The target was a carboxymuconolactone decarboxylase-like domain-containing protein from Pseudomonadota: MIDSLAGIAPDFARYLIEFPFGDIYSRPGLDLRSREIAVVAALTAMGNAAPQLKVHLQAALNVGVTREEIVEVIMQMAVYAGFPAALNGLTAAREVFAAQEEGMS

The starting binder was a 115-residue nanobody (VHH): QVQLQESGGGLVQAGGSLRLSCAASGSTKNILFQTWYRQAPGKQREWVATMHLDERRGYASSVEGRFTLSRDNAKNTVYLQMNSLKPEDTAVYYCNLLLGGDNYWGQGTQVTVSS

Computed backbone of the complex, before any changes:
């Protein structure tokens, strides 16, 4: 993802890493697990950023959020963003879980 | 293109120690998370420990106090120091990198803890 931007928006690729992960995520007021849960919820509800949702589904797993917790968060978004957004989020989660098992086998 | 190589696994007696390494080849600036997972036979893959870009570390409760992450930026390598090993730590250990918005997996290294 970042390398694909180097030819057309190199400064934006740097900003994409530095501001969210260097500045915001490093703030002590919220732990990384809670931040990734919030991101999964937000991207599910927005419904128009499936590649970014998949990145953050893996990121949530990487900071100890369980598959069960991810499914619960996404299902909860049906209340606020409707069933289509939640169903698309569950599809993305299933794909990430499947890829995780295949990459490790 | 990034490739990962885990090393440092092996057979060790209970109470012993091992240090796992995860070495990344290729362009590795912008590592967001480096994560260790493990998988025992017949079980689901389990999160073990993660190092964030700002060097904050998280550990599963089953390993906290016994396992320690460290990083050598010059070698693009993250280490998992495993002390006070128990038979239940026996598993294949996998390294994951979240780098530049993409995930990379190693092939795994076997850790076997005998009683």

The site was mostly helical. It included a hydrophobic patch around target I17 and F21, a stretch bearing Y25, S26 and L32, and a helix presenting Q58, A59, N62 and V63. Both the binder's CDR loops and its framework made contact. Numbering runs sequentially along each chain, not by an antibody scheme. All structures and binding effects here came from computation, not measurement.

## Round 1: H52Y/R56L

In CDR2, H52 lay against target Y25 and L32, while R56 hydrogen-bonded to the Y25 backbone and touched target L32. With H52Y/R56L, affinity was predicted to decrease, and the starting design stayed. The variant could not be placed reliably. Leucine cannot supply arginine's side-chain hydrogen bond, though the larger tyrosine may also have mattered.

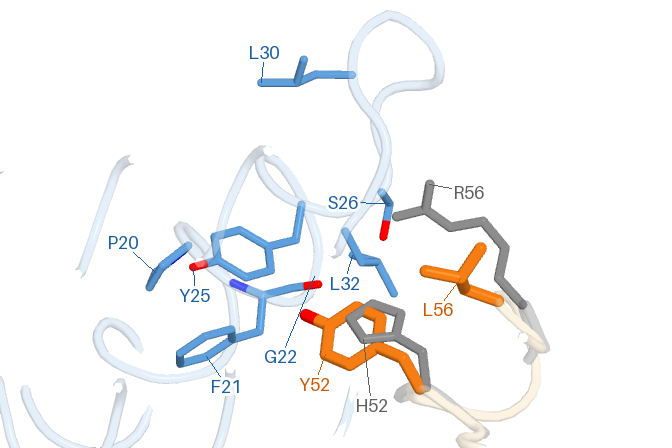
H52Y/R56L laid onto the earlier pose near target Y25, S26 and L32, with old side chains gray, new ones orange and target residues blue. Each close-up shows one of several predicted models, with close polar atoms joined by dashes; the text follows the consensus of the predictions, so the two can differ.

## Round 2: L32Y/G100I

Binder L32, in CDR1, touched target F21, and G100, in CDR3, made backbone hydrogen bonds with target M1 and I2. Upon L32Y/G100I, the modelled complex formed about as readily, so neither change was kept. Y32 reached target F21 and Y25 and hydrogen-bonded to E36, while I100 met I2, L16, I17 and F21. The lost backbone bonds may have offset these additions.

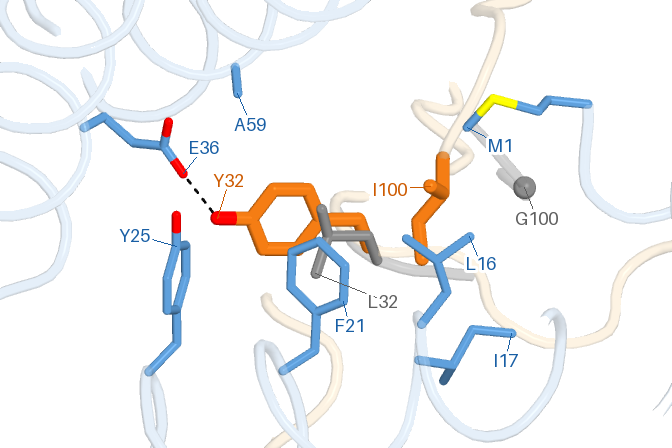
L32Y/G100I with target L16, I17, F21, Y25 and E36.

## Round 3: L98P/N103Q

In CDR3, L98 rested on target A59 and N103 on target Q58. The predicted effect of L98P/N103Q was to weaken binding, and the pair was dropped. No dependable pose emerged. Proline restricts the backbone and may have distorted the loop, but its effect was not separated from the glutamine's.

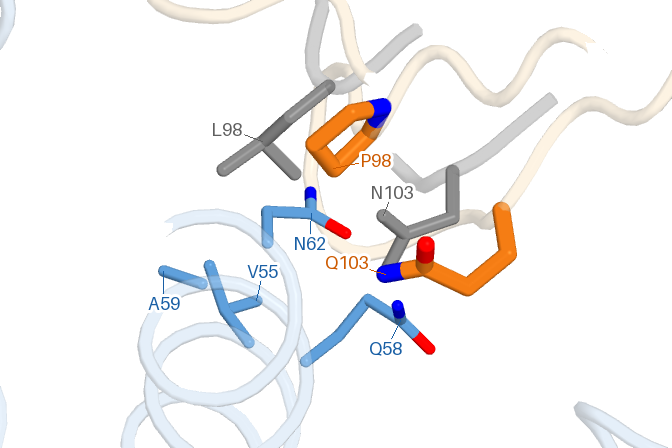
L98P/N103Q laid onto the earlier pose beside target Q58 and A59.

## Round 4: L99R/G100L

In CDR3, L99 had no lasting contact, and G100 held target M1 and I2 through its backbone. In the L99R/G100L variant, the binder's predicted hold was stronger, and this became the running best. R99 formed a salt bridge with target D3, and L100 settled against I2, L16, I17 and F21. Pairing a charge and covering a hydrophobic patch could both have helped. Elsewhere, binder H52 gained a hydrogen bond to the target's F21 backbone, and binder D102 now sat near the like-charged D3.

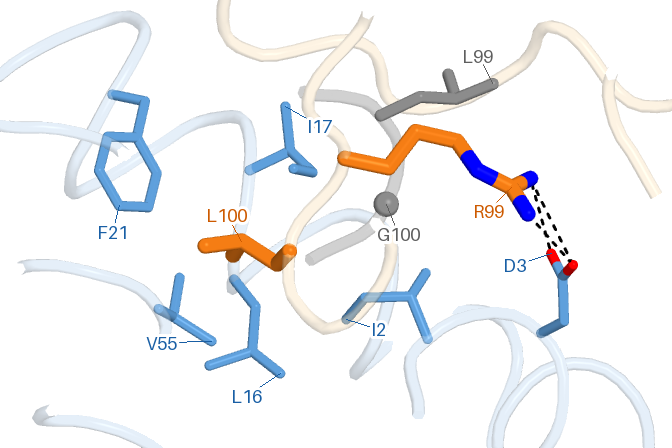
L99R/G100L with target I2, D3, L16, I17 and F21.

## Round 5: L53H/R56A/Y104F

In CDR2, L53 touched target F21, and R56 bonded to the Y25 backbone while lying against target S26 and L32. CDR3's Y104 had no consistent contact. Introduced into the running best, L53H/R56A/Y104F produced a large predicted loss in binding and was discarded. Its pose was uncertain. A more polar residue beside F21 and the removal of arginine's reach were both plausible costs.

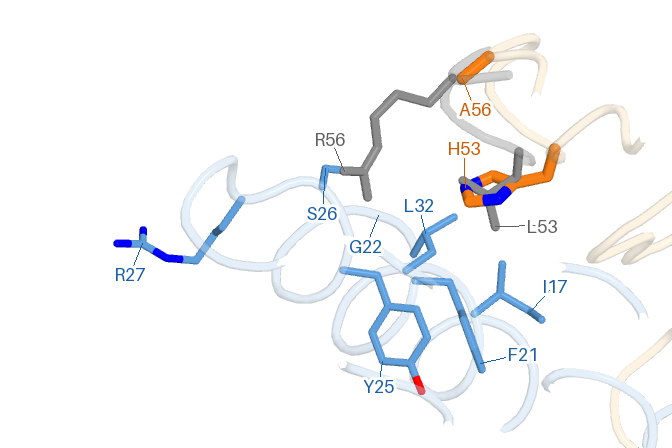
L53H/R56A with target F21, Y25, S26 and L32.

## Round 6: R56W/L98I/L100I

Binder R56 held the target's Y25 backbone, L98 touched Q58 and A59, and L100 covered the hydrophobic patch. The model suggested that R56W/L98I/L100I left affinity far lower, so the running best stood. No trustworthy arrangement was found. Isoleucine at 100 had been compatible with a pose in round 2, which cast more suspicion on the other changes or on the combination.

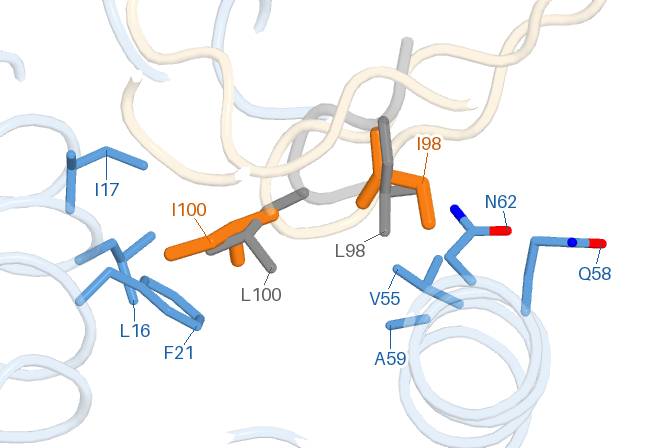
L98I/L100I with target I17, F21, Q58 and A59.

## Round 7: T35N/L100K

T35, in CDR1, touched target N62, and binder L100 lay against I2, L16, I17 and F21. With T35N/L100K, affinity was expected to fall sharply, and the variant was set aside. Its position on the target remained unresolved. Lysine's charge probably suited the hydrophobic patch poorly, although asparagine could also have disturbed the fit around N62.

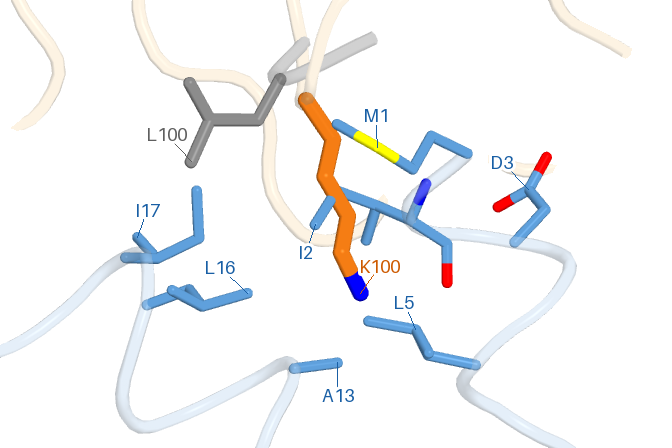
L100K laid onto the earlier pose near target I2, L16 and I17.

## Round 8: T50S/R56Y/L100F

In CDR2, T50 touched target N62 and bonded to its backbone, as R56 did to the backbone of Y25. Binder L100 occupied the hydrophobic patch. Upon T50S/R56Y/L100F, the complex was predicted to form less readily, and nothing was carried forward. Without a credible pose, the cost could not be divided among threonine's lost methyl group and the two new rings.

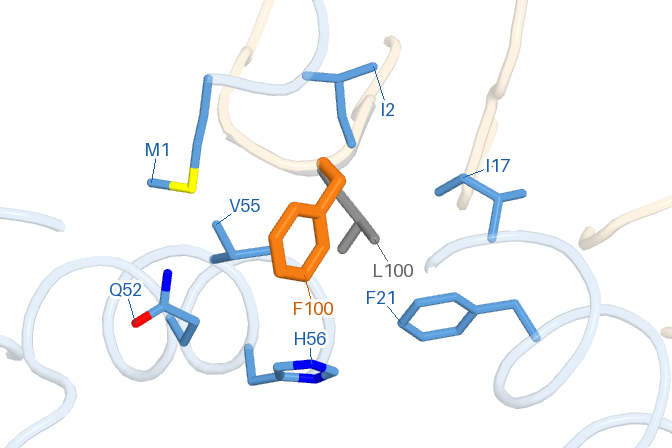
L100F with target I2, I17, F21 and V55.

## Round 9: H52M/N96Q

Binder H52 bonded to the target's F21 backbone and touched its L32, while N96, in CDR3, hydrogen-bonded to target N62. H52M/N96Q weakened binding in the model and was not kept. Q96 preserved the bond to N62, and binder Y37 gained one to Q58. M52 still touched target L32 but lacked histidine's hydrogen bond, and binder D54 lost its bond to S26. The loss may therefore have come from loosening CDR2.

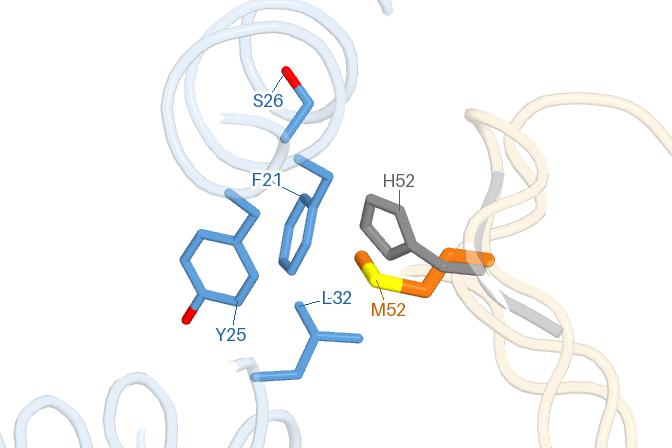
H52M with target F21, Y25, S26 and L32.

## Round 10: L53E/R56G

Binder L53 leaned on target F21, and R56 spanned target Y25, S26 and L32. In the L53E/R56G variant, the computed hold on the target was much weaker, leaving the running best in place. The model settled on no convincing pose. A carboxylate is a poor partner for an aromatic face, and glycine removed arginine's side chain entirely, so either could have been costly.

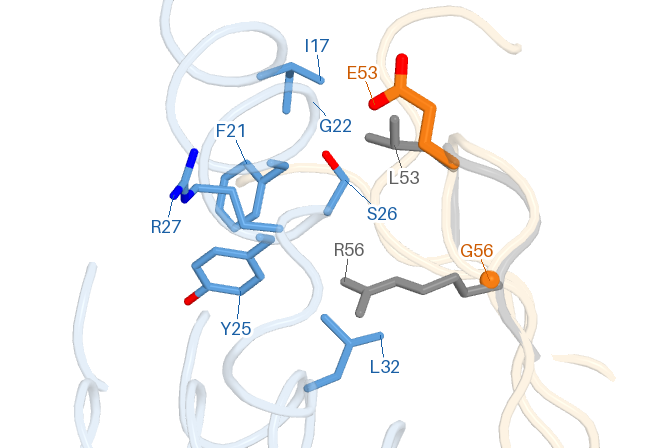
L53E/R56G with target F21, Y25, S26 and L32.

## Round 11: L32I/F33Y/D102G

In CDR1, L32 touched target F21, and F33 lay across A59, N62 and V63. CDR3's D102 sat near target D3. Introduced into the running best, L32I/F33Y/D102G produced a predicted gain in binding, and all three were carried forward. I32 kept the F21 contact, Y33 retained the ring's contacts and added a hydrogen bond to target E36, and G102 made no regular contact. The added hydroxyl and the relief of charge repulsion were both likely contributors.

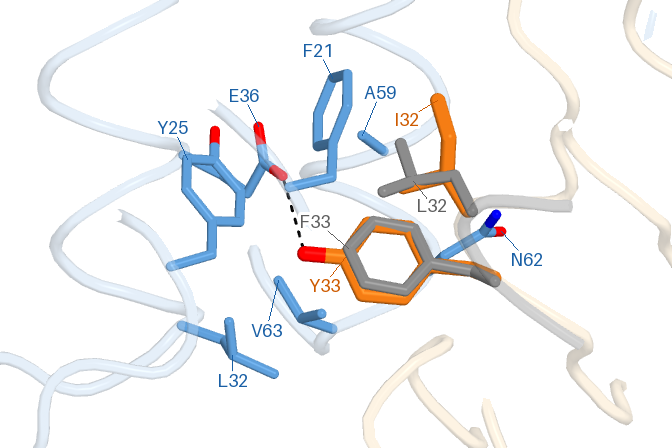
L32I/F33Y with target F21, E36, A59, N62 and V63.

## Round 12: R56H/L100F

Binder R56 bonded to the Y25 backbone and touched target L32, while L100 covered the hydrophobic patch. The model suggested that R56H/L100F left affinity lower than before, and it was dropped. F100 kept leucine's partners and also reached target V55, but H56 had no stable contact. Histidine was probably too short to replace arginine, though more contact did not prove that phenylalanine fitted better.

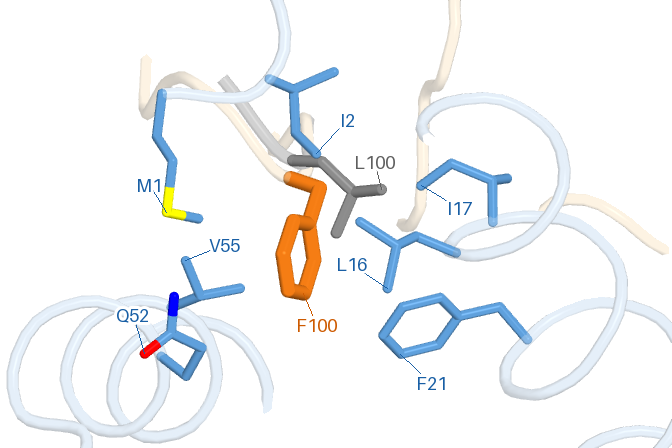
L100F with target I2, L16, I17, F21 and V55.

## Round 13: N96Q/N103A

In CDR3, N96 hydrogen-bonded to target N62, and N103 both touched and hydrogen-bonded to Q58. With N96Q/N103A, affinity was predicted to increase, giving a new running best. Q96 kept the N62 bond and now lay against Q58, as did A103. The binder's framework contacts shifted too: Y37 met target Q100, Q44 and R45 engaged E101, and R45 and Y94 left M104. Since N96Q had also appeared in round 9's predicted loss, its value may depend on its partner, with alanine perhaps making room for the longer glutamine.

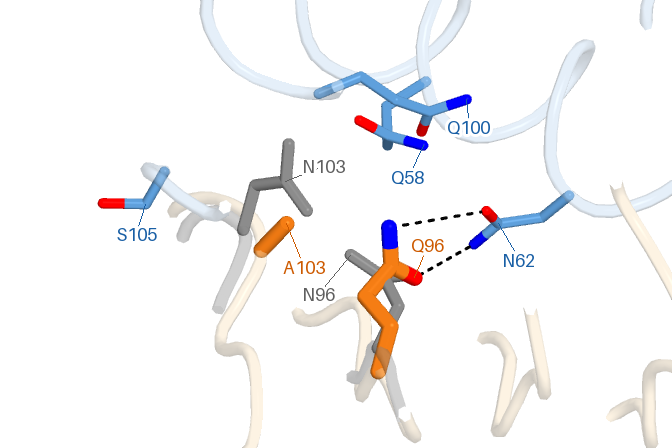
N96Q/N103A with target Q58, N62 and Q100.

## Round 14: I32N/L100V/A103G

Binder I32 touched target F21, L100 covered the hydrophobic patch, and A103 rested on Q58. Upon I32N/L100V/A103G, the modelled complex formed far less readily, and the changes were discarded. N32 remained beside F21 but was polar, V100 no longer reached L16, and binder G103 traded Q58 for a backbone hydrogen bond to target S105. Binder H52 also lost its bond to F21. Reduced nonpolar coverage was a likely cause.

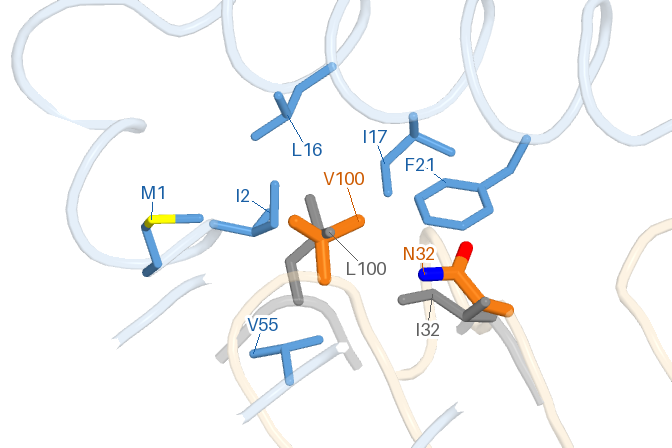
I32N/L100V with target I2, L16, I17 and F21.

## Round 15: Y33A/T35S

In CDR1, Y33 bonded to target E36 and lay across A59, N62 and V63, while T35 touched N62. The computed effect of Y33A/T35S was to weaken binding, so the running best stood. S35 hydrogen-bonded to N62, but A33 only grazed it. Binder T50 lost contact with V63, and H52 lost its bond to F21. Serine's bond apparently could not make up for the missing ring and hydroxyl.

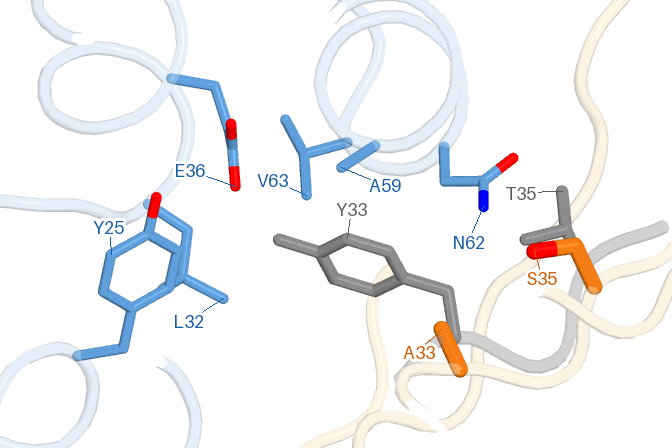
Y33A/T35S with target E36, A59, N62 and V63.

## Round 16: I32T/L53I

Binder I32, in CDR1, and L53, in CDR2, both lay against target F21. In the I32T/L53I variant, the predicted hold was much weaker, and neither change was kept. Both new residues still touched F21, so the contacts did not explain the size of the loss. Threonine's polarity or isoleucine's different branching may have spoiled the fit.

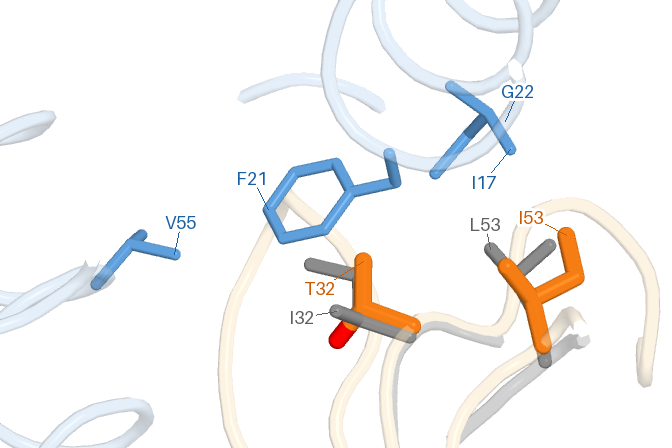
I32T/L53I with target I17 and F21.

## The final design

The overall best came from round 13 and carried L32I/F33Y/N96Q/L99R/G100L/D102G/N103A. It had a confidently modelled interface and was predicted to bind far better than the start.

Its sequence was: QVQLQESGGGLVQAGGSLRLSCAASGSTKNIIYQTWYRQAPGKQREWVATMHLDERRGYASSVEGRFTLSRDNAKNTVYLQMNSLKPEDTAVYYCQLLRLGGAYWGQGTQVTVSS

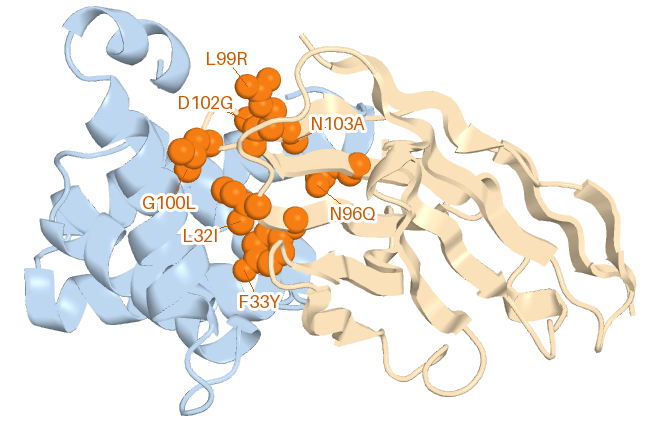
The whole final complex, with the target pale blue, the binder pale orange and side chains that differ from the start as orange spheres.

## What the target wanted

Every change was tested in company, so preferences at single positions remain inferences. Around target F21, the predictions favored aliphatic side chains: isoleucine at binder position 32 and leucines at 53 and 100, the last also covering I2, L16 and I17. Near the target's acidic residues, they favored tyrosine at 33 for E36, arginine at 99 for D3, and no negative charge at 102.

Target N62 was held throughout by binder T35, Y37, W47, T50 and the amide at 96, and the predictions favored glutamine at 96 together with alanine at 103 against Q58. They also favored keeping binder H52 and R56, which hydrogen-bonded to the target's backbone at F21 and Y25. Every variant that replaced either was predicted to bind worse.

The predictions argued against polar or charged replacements at binder positions 32, 53 and 100 that gave up nonpolar bulk, against stripping the ring from 33, and, less certainly, against proline at 98. Even swapping leucine for isoleucine could not be assumed harmless.